Nanobody design against the YcgL domain-containing protein D6717_12510 from Gammaproteobacteria

Target sequence: MQCYVYRSSRKADTYVYLPRKDDFSDIPEELMRILGRLEFALEFELTPERRLAQEDPQQVLRSLEERGFHLQMPPQNEAPL

Starting binder, numbered sequentially along the chain: QVQLQESGGGLVQAGGSLRLSCAASGSTEGVLYYDWDRQAPGKQRELVATIIGPILIDYADSVKGRFTISRDNAKNTVYLQMNSLKPEDTAVYYCNARKILRGKRSINYWGQGTQVTVSS

Folding the sequences together gives this model.
Amino acid sequence: MQCYVYRSSRKADTYVYLPRKDDFSDIPEELMRILGRLEFALEFELTPERRLAQEDPQQVLRSLEERGFHLQMPPQNEAPL
Amino acid sequence: QVQLQESGGGLVQAGGSLRLSCAASGSTEGVLYYDWDRQAPGKQRELVATIIGPILIDYADSVKGRFTISRDNAKNTVYLQMNSLKPEDTAVYYCNARKILRGKRSINYWGQGTQVTVSS
């Protein structure tokens, strides 16, 4: 499926994946407020076999199907105590 | 499908600290939000802190700088560290887990709550 990636203006190294370009309608308003402006970064074809730098492609596909978006955050540096 | 068990509540003097825990079990895959809410006698339930994924955090103004939410993914547990406690913080504290679905819908799972009492 075609996947559209947006970068958060407020949160470093934080991205949202969408199944339709510029369709933010499934993202909760609280999350939109935290992320700020979403800037289009790239699009690609997502398959279960697609290698991604930091994400599991099958998990991304499930998120897109169930929630309508996927949230990618940076690797956790301040891990829970 | 998701079970939450809060612990760590109790009686503490003003200025003291407590650490609340929320142990999550069951089908926690797909939970995006964990929240701490509180309800004082005669008041409406209020959101205290939220953690979205591992690191996106928001607090109610009344607790900023005093309370810290965190998450231990290995233990499937969410914490609320409460410092500089005031009598006004006296409430039952509830853990909530939210799965987000298409159309901005959510499924909410609640724990039974843990009592926090702050004496002056």
């Amino acid at each position: 499926m075609q996947c559209y990636v947006y970068r958060s203006s407020r949160k470093a190294d934080t991205y949202v994946y969408l199944p339709r370009k510029d369709d933010f309608s499934d993202i909760p308003e609280e999350l939109m407020r935290i992320l700020g402006r979403l800037e289009f970064a790239l699009e690609f074809e997502l398959t279960p076999e697609r290698r991604l730098a930091q994400e599991d492609p099958q998990q991304v596909l499930r998120s897109l199907e169930e929630r309508g978006f996927h949230l990618q955050m940076p690797p956790q540096n301040e891990a829970p105590l | 499908q998701v079970q939450l068990q809060e612990s760590g509540g109790g009686l503490v003097q003003a200025g003291g600290s407590l650490r609340l825990s929320c142990a999550a079990s069951g089908s926690t895959e797909g939970v995006l939000y964990y929240d701490w809410d509180r309800q004082a006698p005669g008041k409406q339930r209020e959101l205290v802190a939220t953690i979205i994924g591992p690191i996106l955090i928001d607090y109610a103004d009344s607790v900023k700088g005093r309370f810290t939410i965190s998450r231990d993914n290995a233990k499937n547990t969410v914490y609320l560290q409460m410092n500089s406690l005031k009598p006004e913080d006296t409430a039952v504290y509830y853990c909530n887990a939210r799965k987000i679905l298409r159309g901005k819908r959510s499924i909410n799972y609640w724990g039974q709550g843990t009592q926090v009492t702050v004496s002056s």

All structures and effects described here were computed, and none was measured.

Variant 1. P54I + I100T changed two loops of the starting binder, which served as the first template. In CDR2, P54 lay against target M73 and Q76, and in CDR3, I100 touched target P28, R67 and F69. Predicted binding deteriorated. No reliable pose emerged, so the new contacts were unknown. Losing the rigid proline or shrinking the hydrophobic side chain at 100 could each have contributed.

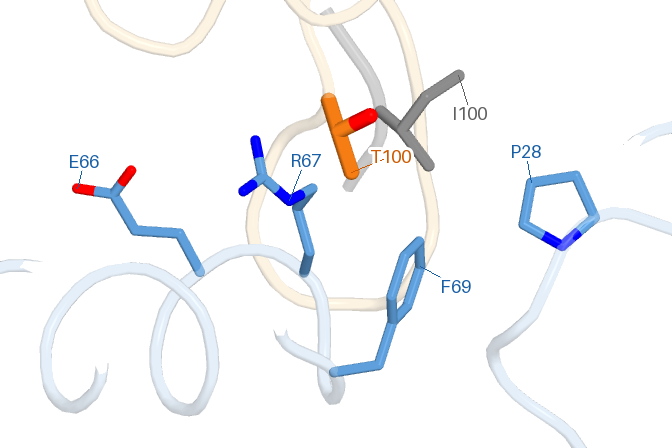
I100T overlaid on the template's pose near target P28, R67 and F69, with the old side chain gray, the new one orange and target residues blue. Here and below, any dashes link polar atoms that lie close in one sampled model; only those that persist from model to model count as bonds in the text.

Variant 2. I100F + R102D replaced two CDR3 residues. I100 rested on target P28, R67 and F69, while R102 hydrogen-bonded to the backbone of target L64, E65 and E66 and lay along R67 and G68. This form was predicted to grip the target far less tightly, and it could not be placed with confidence. Aspartate lacks arginine's hydrogen-bond donors and may have been repelled by the glutamates, though crowding by phenylalanine was also possible.

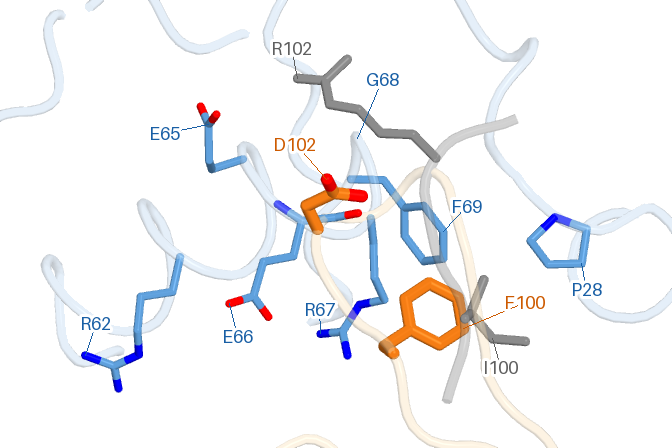
I100F and R102D overlaid on the template's pose near target P28, E65, E66, R67 and F69.

Variant 3. P54Y + K99R altered a CDR2 proline that touched target M73 and Q76 and a CDR3 lysine with no stable target contact. Predicted binding improved, and this variant became the template. Y54 kept both contacts and reached target L81, while R99 lay against target E66 and formed a salt bridge with it. Binder L101 also met E66, and binder L56 lost target M73. The broader ring and the new charge pair were both plausible gains, but their shares could not be separated.

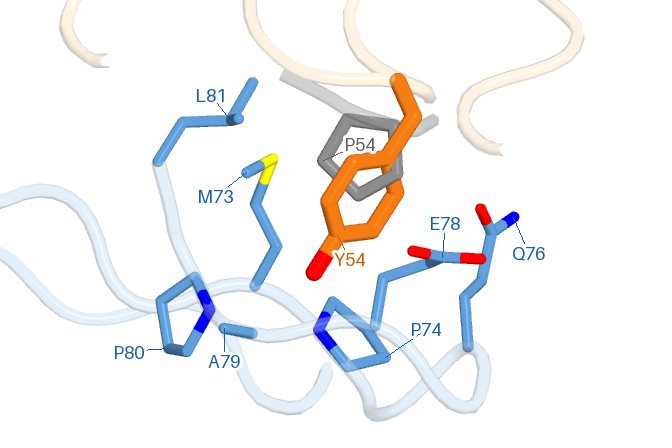
P54Y with target M73, Q76 and L81.

Variant 4. L32F + K104G involved CDR1 and CDR3. L32 sat on target R67 and F69, and K104 ran along target D26, I27 and P28 to a salt bridge with target E29. The predicted effect was weaker binding. F32 retained only R67, G104 merely grazed D26, and binder R99 and L101 lost their packing against target E66. Small gains at target I34 and P28 apparently did not make up for these losses.

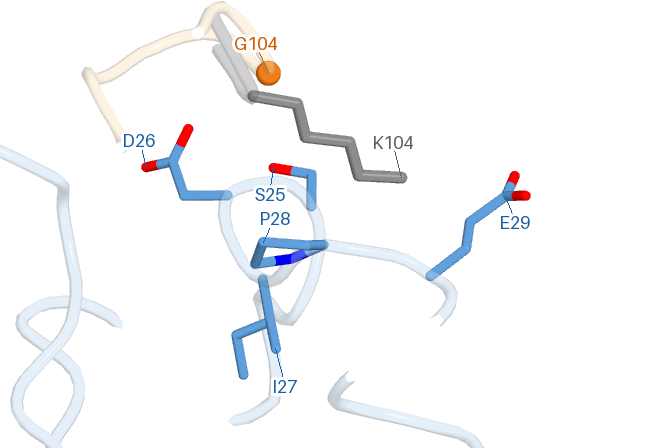
K104G with target D26, I27, P28 and E29.

Variant 5. E29Y + I100Q replaced the CDR1 glutamate that paired with target R62 and the isoleucine that, in this template, rested on target R67. The binder was expected to bind less tightly. Y29 found no lasting partner, although Q100 touched target P28, R67 and F69 and binder Y54 gained a hydrogen bond to the backbone of target Q76. The cost may have come from the lost salt bridge or from placing a polar amide against proline and phenylalanine.

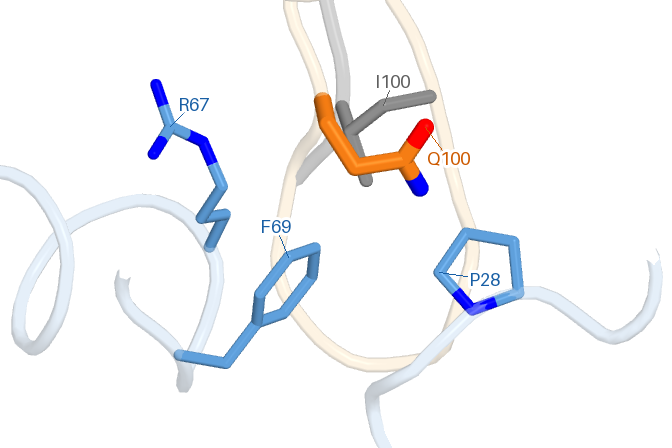
I100Q with target P28, R67 and F69.

Variant 6. Y33L + R102P exchanged a CDR1 ring lying on target P28 and E30 and the arginine bonded to the backbone of target L64, E65 and E66. That arginine also sat near the like charge of target R20. Predicted binding deteriorated sharply, leaving no trustworthy pose. Proline can donate no hydrogen bonds and restricts the loop, so it may have undone the backbone pairing. The loss of the ring at 33 could also have mattered.

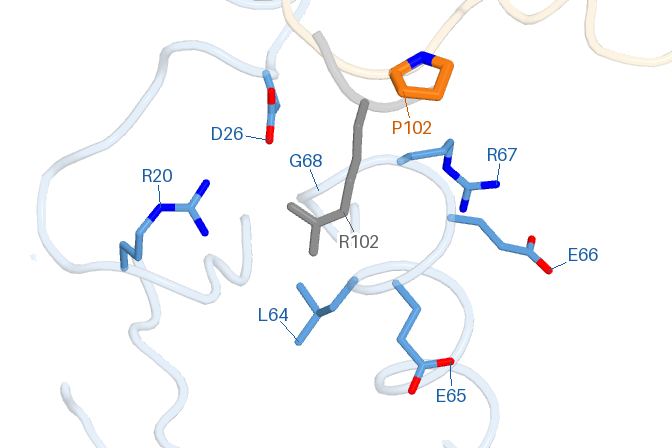
R102P with target R20, L64, E65, E66 and R67.

Variant 7. K104Y put an aromatic ring in place of the lysine that followed target D26, I27 and P28 and paired with target E29. This form was predicted to grip the target much less tightly. Its position on the target was uncertain, but a bulky, uncharged ring probably suited this acidic stretch poorly compared with a flexible, positive chain.

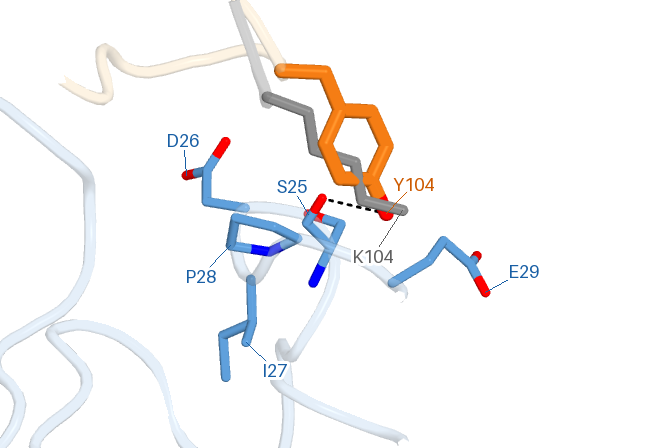
K104Y with target D26, I27, P28 and E29.

Variant 8. I52Q changed the CDR2 isoleucine that sat against target L31. Binding was predicted to be greatly weakened relative to the template, and no dependable pose was found. Glutamine presumably broke up a hydrophobic contact and left its amide with little to hydrogen-bond to.

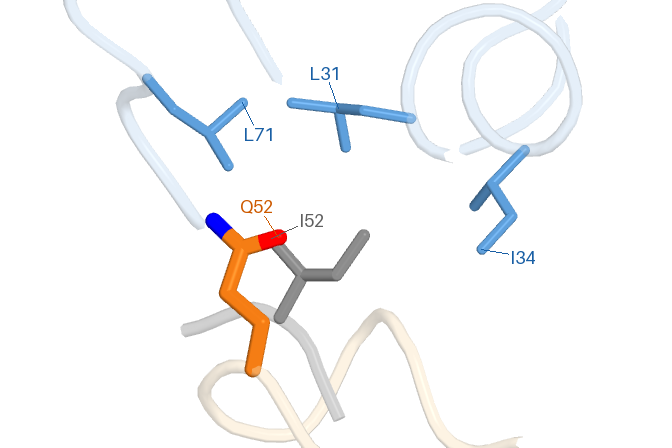
I52Q with target L31, I34 and L71.

Variant 9. G53S + R99D altered a CDR2 glycine that just brushed target M73 and the arginine paired with target E66. The computed effect was much weaker binding. The complex could not be modelled confidently. Aspartate would have turned an attraction to E66 into a repulsion, and serine may have disturbed a turn that relied on glycine, but neither mutation was tested alone.

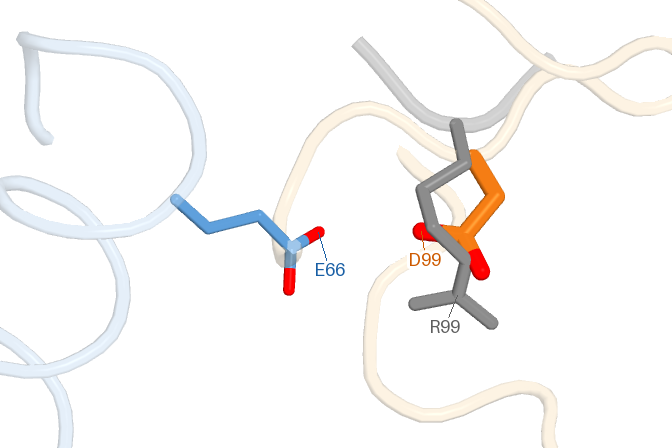
R99D overlaid on the template's pose beside target E66.

Variant 10. L32I + L101K replaced two leucines, the first lying on target R67 and F69 and the second on target E66. The binder was expected to bind less tightly. K101 added a salt bridge to E66 and binder I100 gained target P28, but I32 lost F69 and only skimmed target R67 and L71. Isoleucine branches closer to the backbone and may have fitted less well, while E66 already had a charged partner in binder R99.

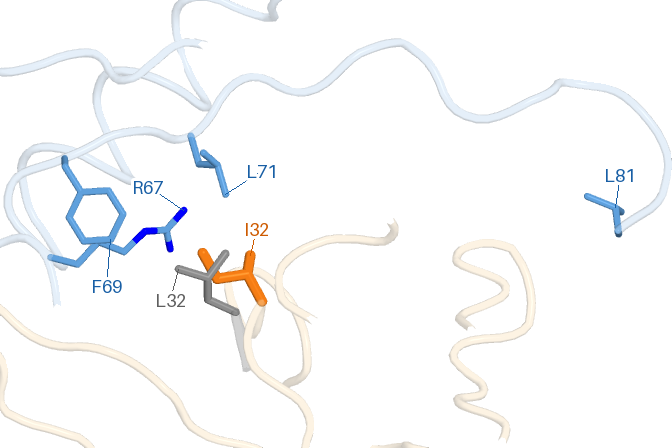
L32I with target R67, F69 and L71.

Variant 11. K104G, this time alone, removed the side chain that lined target D26, I27 and P28 and paired with target E29. Predicted binding deteriorated. Glycine kept only a faint contact with D26, although binder I100 picked up P28. The lost packing and charge seemed the likely cause. This mutation could therefore have accounted for the decline in variant 4, leaving the effect of L32F unresolved.

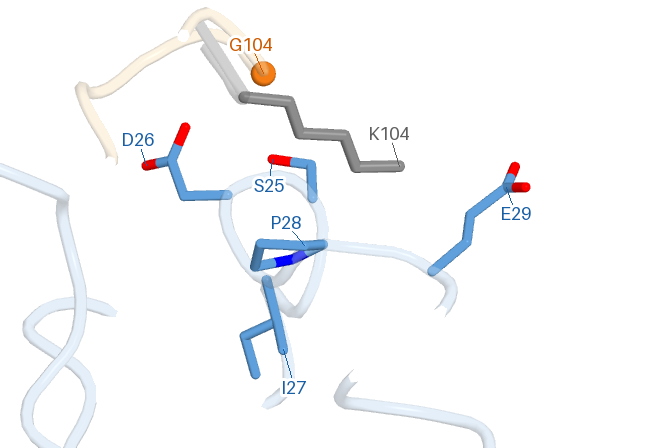
K104G with target S25, D26, I27, P28 and E29.

Variant 12. L101S shortened the CDR3 leucine that leaned on target E66. This form was predicted to grip the target less tightly. Serine hardly reached target E66 or R67, and neighbouring binder R99 lost both its packing and its salt bridge with E66. Binder D58 gained a contact with target I34. The leucine may have helped hold the arginine and glutamate together.

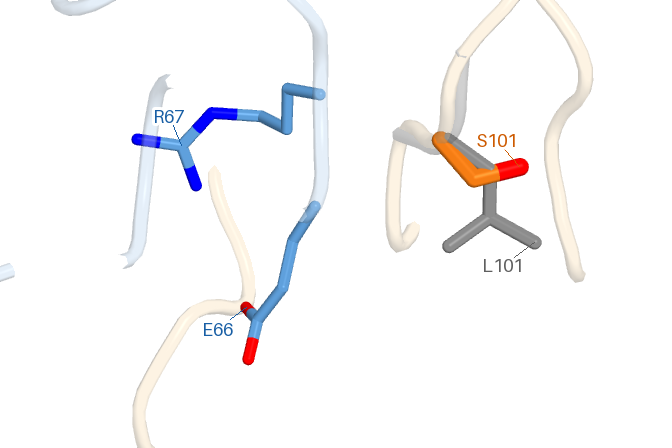
L101S with target E66 and R67.

Variant 13. R98N changed the CDR3 arginine that formed a salt bridge with target E30. Predicted binding weakened relative to the template. Asparagine made no persistent target contact, and binder R99 no longer lay closely against target E66. A short, neutral side chain probably lacked both the reach and the charge to engage E30.

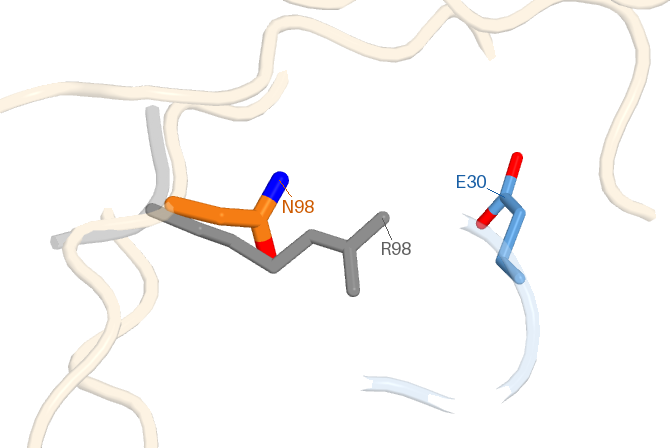
R98N with target E30.

Variant 14. Y33F removed the hydroxyl from the CDR1 ring resting on target P28 and E30. The predicted effect was stronger binding, and this variant became the template. F33 kept both contacts. Binder D58 gained target I34, and binder I100 gained P28 as K104 lost it. The contacts did not clearly explain the improvement, though the hydroxyl may have been costly to bury without a good partner.

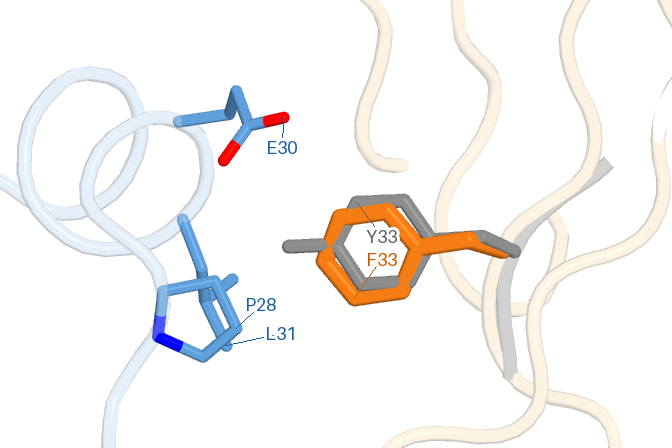
Y33F with target P28, E30 and L31.

Variant 15. K104R swapped one positive side chain for another where the lysine now touched target S25, D26 and I27. The binder was expected to bind about as tightly, so the template kept lysine. Arginine held those contacts and added target P28, a salt bridge with target E29 and hydrogen bonds to the backbone of S25 and I27. These additions brought no clear benefit. Taken with the glycine and tyrosine variants, this suggested that a long, positive side chain was the main requirement.

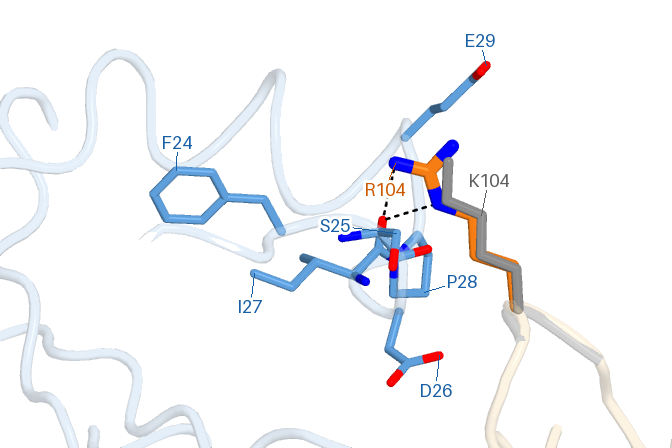
K104R with target S25, D26, I27, P28 and E29.

Variant 16. L56M replaced the CDR2 leucine nestled against target K11, I34 and L71. Predicted binding deteriorated. Methionine kept I34 and L71 and traded K11 for target T14 and M73. Elsewhere, binder I55 lost target M73, D58 lost target I34 and I100 lost target F69. The longer, more flexible chain may have shifted how the binder sat.

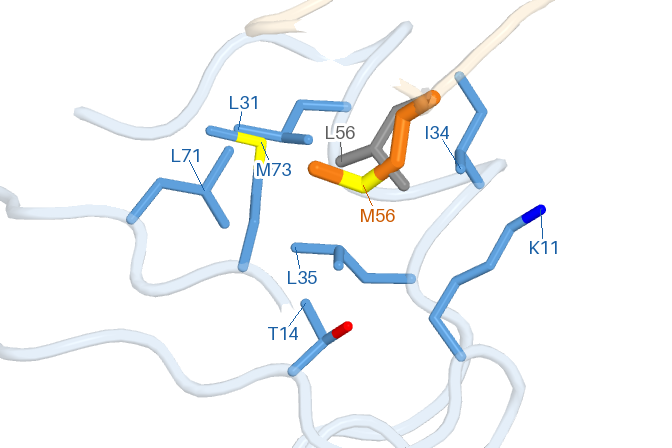
L56M with target K11, T14, I34, L71 and M73.

Variant 17. E29D shortened the binder's CDR1 glutamate, which in this template only grazed target R62. This form was predicted to grip the target about as tightly, and the template was retained. Aspartate had no regular partner, suggesting that this marginal contact had contributed little.

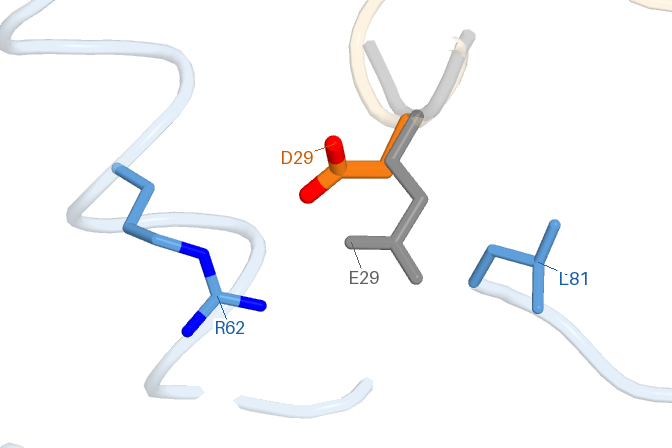
Binder mutation E29D with target R62 and L81.

Variant 18. I55D put an acidic side chain in place of the CDR2 isoleucine lying on target M73 and P74. Predicted binding improved relative to the template, and the mutation was kept. D55 only brushed M73. Binder I52 gained target E30 and K104 regained its salt bridge with target E29, while Y54 lost a hydrogen bond to the P74 backbone and D58 lost target I34. The local contacts did not explain the gain, which might have reflected a change in the shape of the CDR2 turn.

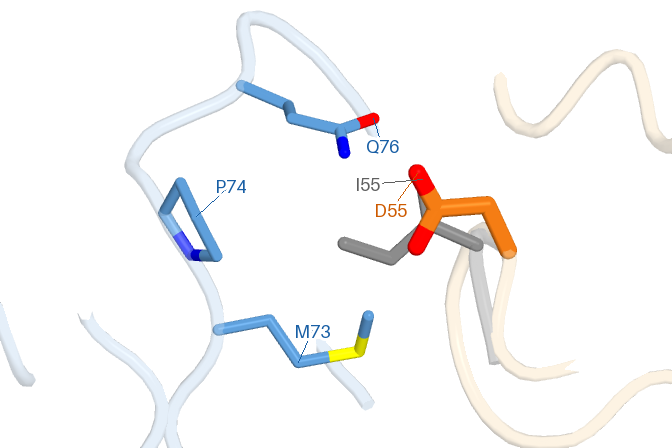
I55D with target M73, P74 and Q76.

Variant 18 was the best design overall, carrying Y33F + P54Y + I55D + K99R. It had a confidently modelled interface and was predicted to bind far better than the starting binder.

Final binder: QVQLQESGGGLVQAGGSLRLSCAASGSTEGVLFYDWDRQAPGKQRELVATIIGYDLIDYADSVKGRFTISRDNAKNTVYLQMNSLKPEDTAVYYCNARRILRGKRSINYWGQGTQVTVSS

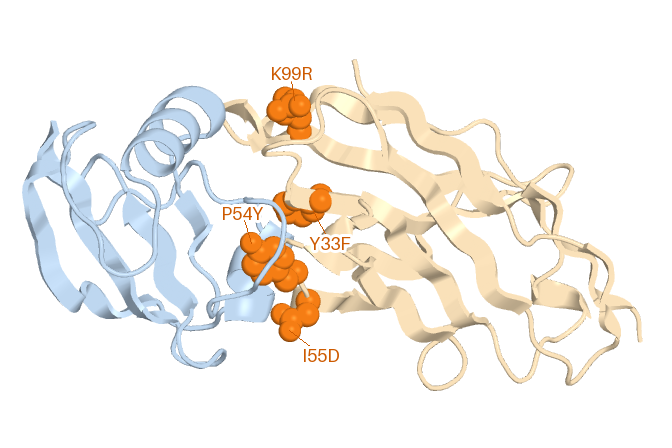
The final complex, with the target pale blue, the binder pale orange and side chains that differ from the start shown as orange spheres.

The predictions favored a CDR3 with long, positive side chains facing the target's acidic residues: R98 at target E30, R99 at target E66, and lysine or arginine at 104 along target D26 to E29. Binder R102 bonded to the backbone around target E65 and E66, and L101 appeared to support R99. Both replacements of R102 fared very poorly, although each came with a second mutation.

They also favored closely fitted hydrophobic side chains, with I52 on target L31, L56 on target I34 and F33 on target P28 and E30. L32 and I100 covered target R67 and F69, and Y54 spanned target M73, Q76 and L81, but the evidence for these three came only from paired mutations. Binder position 55 did better with aspartate than isoleucine, and binder position 29 accepted either acidic residue.

The predictions argued against removing the positive charge at 98 or 104, shrinking L101 to serine, making 52 polar or putting methionine at 56. With less certainty, they also disfavored acidic residues at 99 and 102 and proline at 102. Added contacts alone were a poor guide to predicted binding.